Interviewer: What is the starting design, and how does it sit?

The target is a tail assembly chaperone from metagenomes, possibly one domain of it: MRKIKIEKWKSKVPKYDEGKIVGTEDKDEDLLIAFNVLIANKKPEEMPRGLDKFRTFGRLSKAFEKADETGFLELEEADYKFLKDSIEKDVPASWGMNANIMKAMEEFLDAKAEE

The binder is an antibody Fv, numbered sequentially along each chain: VH: QVQLVQSGAEVKKPGSSVKVSCKASGGSIIDSYISWVRQAPGQGLEWMGWIVLIYDSTNYAQKFQGRVIITADESSNTAYMELNSLKSEDTAVYYCAKGDVWDLEGFYYFSDEDPEIWGQGTMVTVSS VL: DIVLTQTPLSLPVSLGDQASISCRSSQSAEDGAGNTYLHWYLQKPGQSPKLLIYKVSNRDSGVPDRFSGSGSGTDFTLKISRVEAEDLGVYFCSQLGKYARSTFGAGTKLELK

Modelled complex:
């Protein structure tokens, strides 16, 4: 079991009107949003198969909902490894330009097993 | 059409610092990254680092970590690269280059052709 | 960081020759999202680099069709089908695949025999 603190940060994003920047707006981001993007883009051969897929995503969905309430993502070892593999293999190059995502991913990789 | 115009050539002594400016016209840098690349005479291109205003984020090549400071001023649409503790081997043309950072469905990506737009270069000569 | 190794470092040609330049990366240049930001630039004497090919094989606007890029994984190639005088200069490959940490090849000087 691993317990990861989930902190939100704000990013400025450009606001466009007819292809031109007319300002910026704030957008809340966190590591949970990042994981949802990584999972959605995962290659089919890297996905769990059949019932294992449903069980894994069921556990992750509940863990993410709880983390939104408590600020802590609690994962059993198999689910931690699944997300760790996603960080190590699936991150787009452009994410390196977001220091908050990079810091959050580094802290996730440094999380220690309880017990 | 976006253009990058850099500050003029500089001659510096060893141990001093240089700060090169890169002003964008024809477009804002808020949704962009500005990369700094240098080229010593007769040598190849060497990436120094970049800045992304929208994320208040910088990243430096390991070789320059601790000596380079990249900043930007949104109000003047200008990026800066400061290199400290200059040595003769820092004699080079310093380029700024611009790429785009786009937000798509909650996260961003590069434009496909990044970085496409380059400044004219700034010659920095370090001699004793 | 990813090291890009270009070969040859110097490529003497006659006008009208076909030219081929290799860029090899120390590890896959593909990012986690399946994009390969492997670009080719031409730098003429006294000028800034100019983009020729982006993402392995796509010609930038205004680049003649005699330029083509190909490759995947760690091996990439730029070809010029018929070298013209305006093609002379130094060609660089570049990549952005490791968390936007850019690297460049050492360059290939395309020059007349």
């Amino acid at each position: 079991m691993r317990k990861i603190k989930i902190e939100k940060w704000k990013s400025k994003v450009p606001k466009y009107d007819e292809g031109k920047i007319v300002g910026t707006e704030d957008k809340d981001e966190d590591l949970l949003i990042a994981f949802n993007v990584l999972i959605a883009n995962k290659k089919p051969e890297e996905m769990p198969r059949g019932l294992d897929k449903f069980r894994t995503f069921g556990r992750l969905s509940k863990a993410f909902e709880k983390a939104d309430e408590t600020g802590f993502l609690e994962l059993e070892e198999a689910d931690y490894k699944f997300l760790k593999d996603s960080i190590e293999k699936d991150v787009p190059a452009s994410w390196g330009m977001n220091a908050n995502i990079m810091k959050a991913m580094e802290e996730f990789l440094d999380a220690k097993a309880e017990e | 059409q976006v253009q990058l115009v850099q500050s003029g050539a500089e001659v510096k002594k060893p141990g001093s610092s240089v700060k090169v400016s890169c002003k964008a016209s024809g477009g804002s840098i808020i949704d962009s990254y500005i990369s700094w690349v240098r080229q010593a005479p007769g040598q190849g291109l060497e990436w120094m680092g970049w800045i992304v205003l929208i994320y208040d984020s910088t990243n430096y090549a390991q070789k320059f970590q601790g000596r380079v400071i990249i900043t930007a001023d949104e109000s003047s649409n200008t990026a800066y690269m400061e290199l400290n503790s200059l040595k003769s081997e820092d004699t080079a043309v310093y380029y700024c280059a611009k790429g785009d950072v786009w937000d798509l469905e909650g996260f961003y990506y590069f434009s496909d052709e990044d970085p496409e737009i380059w400044g004219q270069g700034t010659m920095v000569t370090v001699s004793s | 960081d990813i090291v890009l190794t270009q070969t040859p470092l110097s490529l003497p040609v006659s006008l009208g020759d076909q030219a081929s330049i290799s860029c090899r990366s120390s590890q896959s240049a593909e990012d986690g999202a399946g994009n390969t930001y492997l670009h080719w630039y031409l730098q003429k004497p006294g000028q800034s680099p100019k983009l020729l090919i982006y993402k392995v094989s796509n010609r930038d606007s205004g680049v003649p069709d005699r330029f083509s890029g190909s490759g995947s994984g760690t091996d990439f190639t730029l070809k010029i089908s018929r070298v013209e005088a305006e093609d002379l200069g130094v060609y660089f490959c570049s990549q952005l695949g490791k968390y936007a940490r850019s690297t460049f090849g050492a360059g290939t000087k395309l020059e007349l025999k």

Designer: All structures and binding effects here are computed, not measured. VH CDR-H1 and CDR-H2 reach the target's strands around P14 and I21. CDR-H2, CDR-H3 and the VL loops surround the target stretch from V91 to M102, with several side chains on M97.

Interviewer: What happens to binding with VH Y33->V?

Designer: Predicted binding decreases. This CDR-H1 tyrosine rests on target M97, and the mutant has no reliable pose. Valine may be too short to reach the methionine.

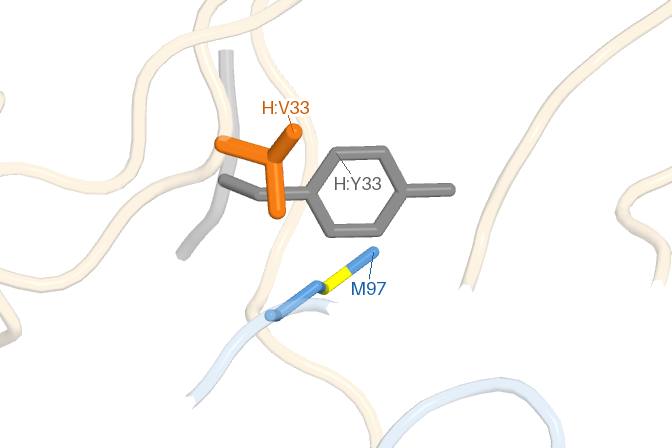
VH Y33->V beside target M97, with the old side chain gray, the new one orange and target residues blue. Only one of the repeated predictions is pictured each time, with dashes for its possible hydrogen bonds; the description keeps to bonds found in a majority of the models.

Interviewer: Does VH W102->V bind better or worse than the working design?

Designer: Neither; the prediction is about the same. Neither residue holds a steady target contact at this CDR-H3 position, so tryptophan stays.

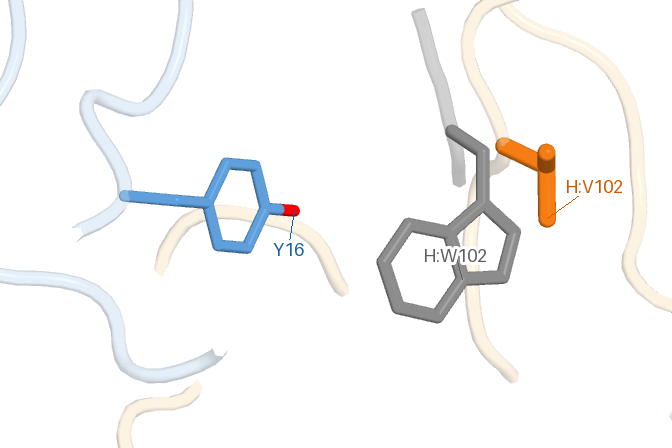
VH W102->V near target Y16.

Interviewer: Is VH Y108->P predicted to be an improvement?

Designer: Yes, a large one, and it becomes the working design. The CDR-H3 tyrosine lies against target M97. Proline keeps its backbone hydrogen bond to S94 and nestles against S94, W95 and N98. Elsewhere, VH E105 gains a salt bridge to target K27. Proline restricts the backbone, which may hold the loop in a shape that fits.

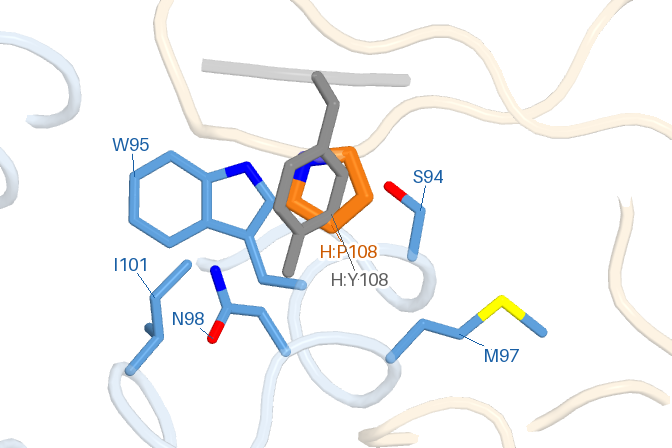
VH Y108->P among target S94, W95, M97 and N98.

Interviewer: What does VH Y33->L do to binding?

Designer: Predicted binding stays put, so tyrosine remains. Leucine touches target M97 just as tyrosine does. Given the valine result, hydrophobic reach seems to matter more than an aromatic ring.

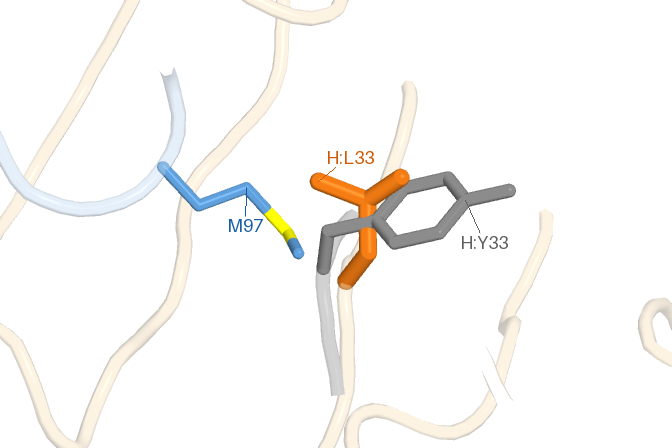
VH Y33->L beside target M97.

Interviewer: Is VH G106->F better or worse?

Designer: Far worse; predicted binding drops sharply. This CDR-H3 glycine makes a backbone hydrogen bond to target N98. Phenylalanine touches I33 and V37 instead, while the VH E105 salt bridge disappears and VH D103 nears the like-charged target E29. The bulk probably displaces the loop.

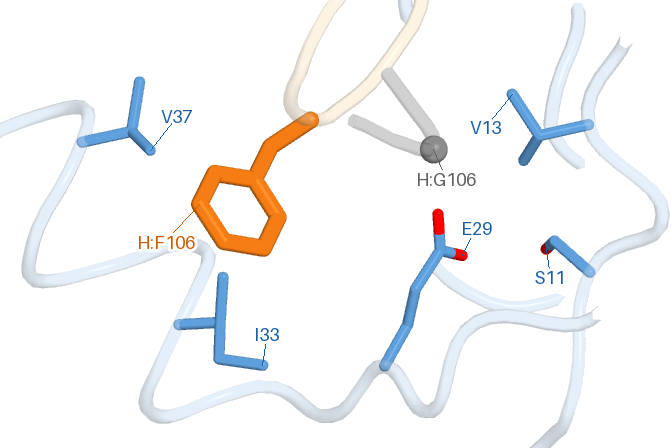
VH G106->F with target V13, E29, I33 and V37.

Interviewer: Would VH Y109->G improve on the working design?

Designer: No, it is a predicted step backward. The CDR-H3 tyrosine hydrogen-bonds to target W95, whereas glycine only grazes S94. The VH E105 salt bridge also goes, suggesting that the side chain helps position the loop.

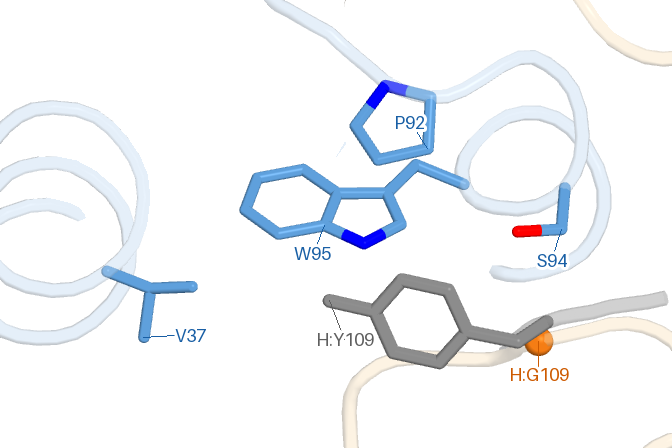
VH Y109->G near target S94 and W95.

Interviewer: And what happens with VH Y109->P?

Designer: Predicted binding falls steeply, and no dependable pose emerges. Proline cannot supply tyrosine's hydrogen bond to target W95, and a second consecutive proline may distort the loop.

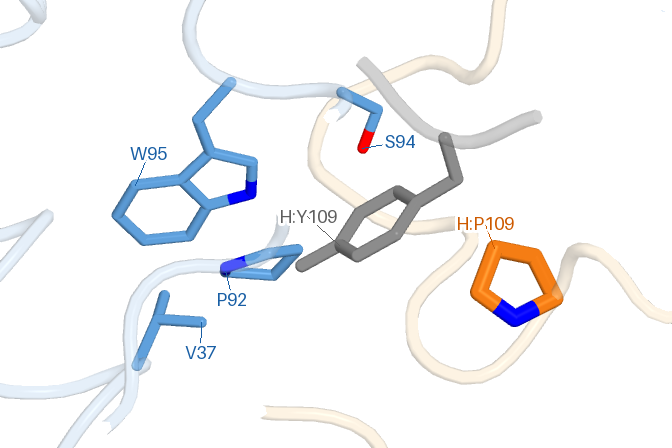
VH Y109->P laid onto the working design's pose, near target S94 and W95.

Interviewer: Does VL G32->H bind better or worse?

Designer: Much worse, by prediction. The CDR-L1 glycine forms a backbone-to-backbone hydrogen bond with target V91. Histidine loses it and leans on D90, and VH Y109 loses its bond to target W95. A side chain may prevent the backbones from meeting.

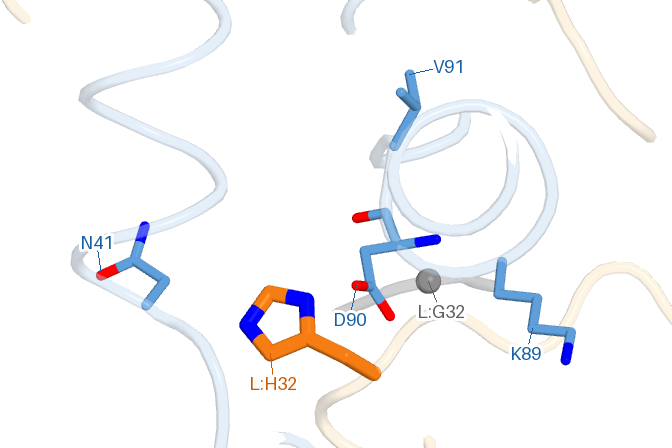
VL G32->H near target D90 and V91.

Interviewer: Is VL G32->E an improvement?

Designer: No, it is predicted to be worse, though less severely. Glutamate lies against target E88 and K89, again without the V91 bond. Two different side chains losing the same bond suggests that glycine's smallness or flexibility matters.

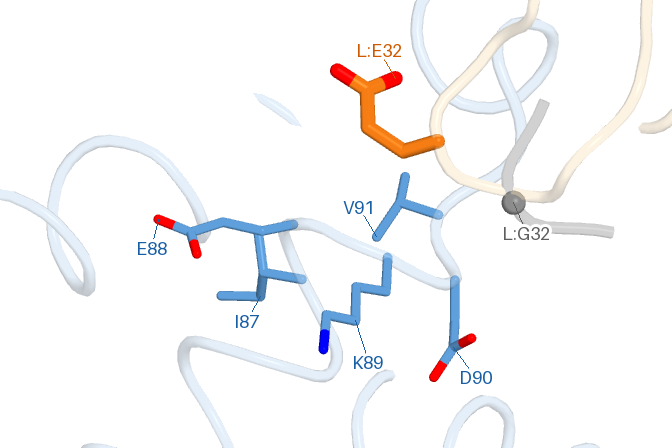
VL G32->E near target E88, K89 and V91.

Interviewer: How does binding respond to VH E105->L?

Designer: It is predicted to decrease greatly. This CDR-H3 glutamate pairs with target K27, and the mutant cannot be placed with confidence. Leucine has no charge to offer the lysine, a likely cause.

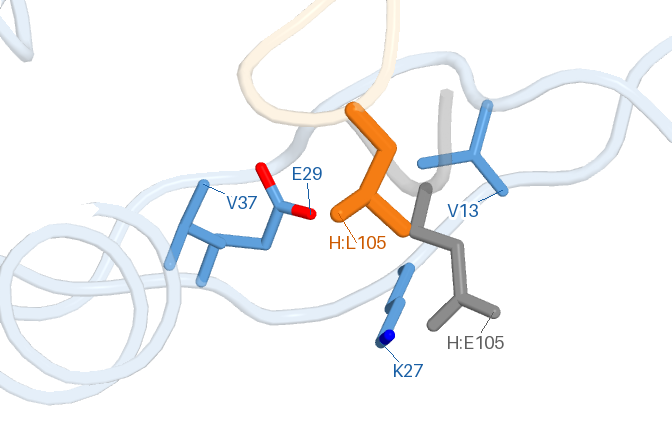
VH E105->L near target K27 and E29.

Interviewer: Better or worse with VH G106->I?

Designer: Far worse in the prediction. Glycine bonds to target N98 through its backbone, while the isoleucine mutant has no trustworthy pose. As with phenylalanine, the loop seems unable to accommodate bulk here.

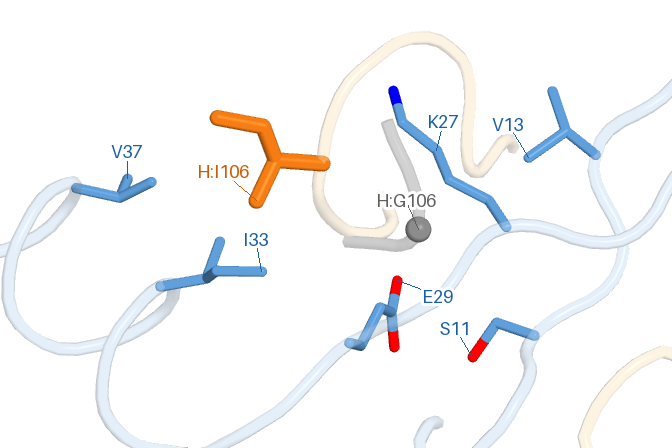
VH G106->I with target V13, E29, I33 and V37.

Interviewer: Does VH Y55->E improve on the working design?

Designer: Yes, it is a predicted improvement and is carried forward. The CDR-H2 tyrosine simply rests on target N98. Glutamate hydrogen-bonds to N98 and touches M97, which VH P108 now also reaches, although VH S57 loses a bond to target A99. A carboxylate can accept a hydrogen bond from asparagine's amide, which plausibly explains the gain.

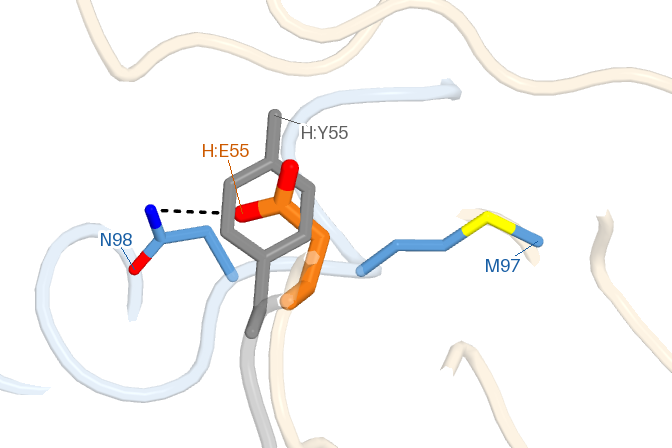
VH Y55->E beside target M97 and N98.

Interviewer: What happens with VL A100->L?

Designer: Predicted binding drops heavily. This CDR-L3 alanine hydrogen-bonds to target A93, backbone to backbone, and touches M97. The mutant yields no convincing pose, perhaps because leucine is too large for so close an approach.

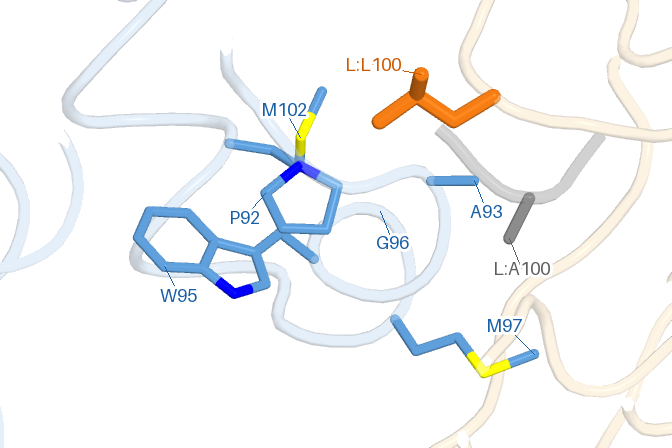
VL A100->L laid onto the working design's pose, near target A93 and M97.

Interviewer: Does VH D103->L bind better or worse?

Designer: Worse, according to the prediction. The CDR-H3 aspartate touches target P14 and has a backbone hydrogen bond to Y16; leucine keeps only the P14 contact. VH W102, which touches Y16 in the working design, loses that contact, and VH G106 loses its bond to N98. Aspartate may help shape the loop.

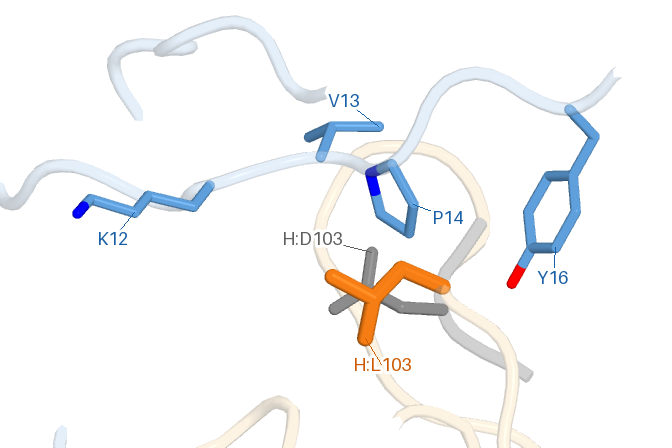
VH D103->L near target P14 and Y16.

Interviewer: Is VH E105->Y an improvement?

Designer: No, it is a large predicted step backward. The salt bridge to target K27 gives way to a glancing contact with E29. Both uncharged replacements fare badly, which points to the charge.

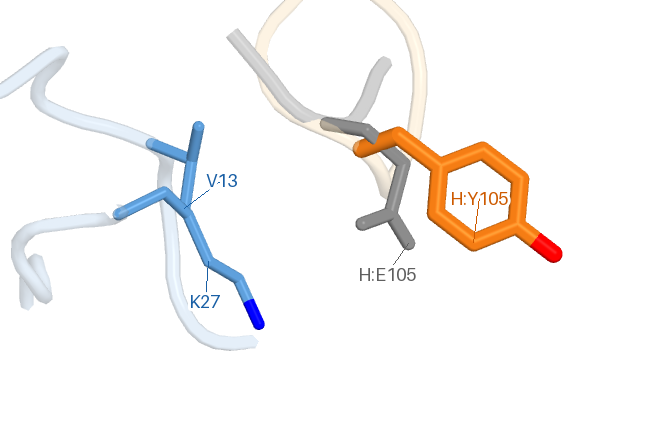
VH E105->Y near target V13 and K27.

Interviewer: Which design comes out best overall?

Designer: The one carrying VH Y108->P and VH Y55->E. It is predicted to bind far better than the start, with a confidently modelled interface.

Its sequences are: VH: QVQLVQSGAEVKKPGSSVKVSCKASGGSIIDSYISWVRQAPGQGLEWMGWIVLIEDSTNYAQKFQGRVIITADESSNTAYMELNSLKSEDTAVYYCAKGDVWDLEGFPYFSDEDPEIWGQGTMVTVSS VL: DIVLTQTPLSLPVSLGDQASISCRSSQSAEDGAGNTYLHWYLQKPGQSPKLLIYKVSNRDSGVPDRFSGSGSGTDFTLKISRVEAEDLGVYFCSQLGKYARSTFGAGTKLELK

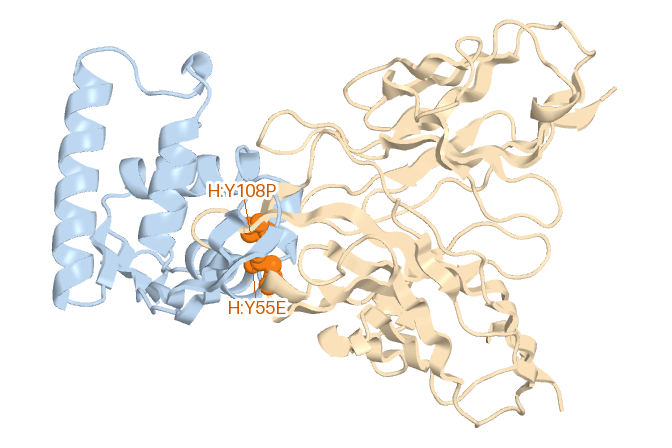
The final complex, with the target pale blue, the binder pale orange and the changed side chains as orange spheres.

Interviewer: What does this target want from a binder?

Designer: The predictions favor hydrophobic cover around target M97, including tyrosine or leucine at VH 33, and proline at VH 108 against S94 and W95. They favor glutamate at VH 105 for target K27 and at VH 55 for N98, aspartate at VH 103 by P14 and Y16, and tyrosine at VH 109 against W95. VH F107 covers the hydrophobic patch around target I33 and I101, though no mutation tests it.

Where the binder's backbone bonds to the target at VH G106, VL G32 and VL A100, the predictions favor staying small. They argue against adding bulk there, removing the charge at VH 105, shortening VH 33 to valine, or putting glycine or proline at VH 109.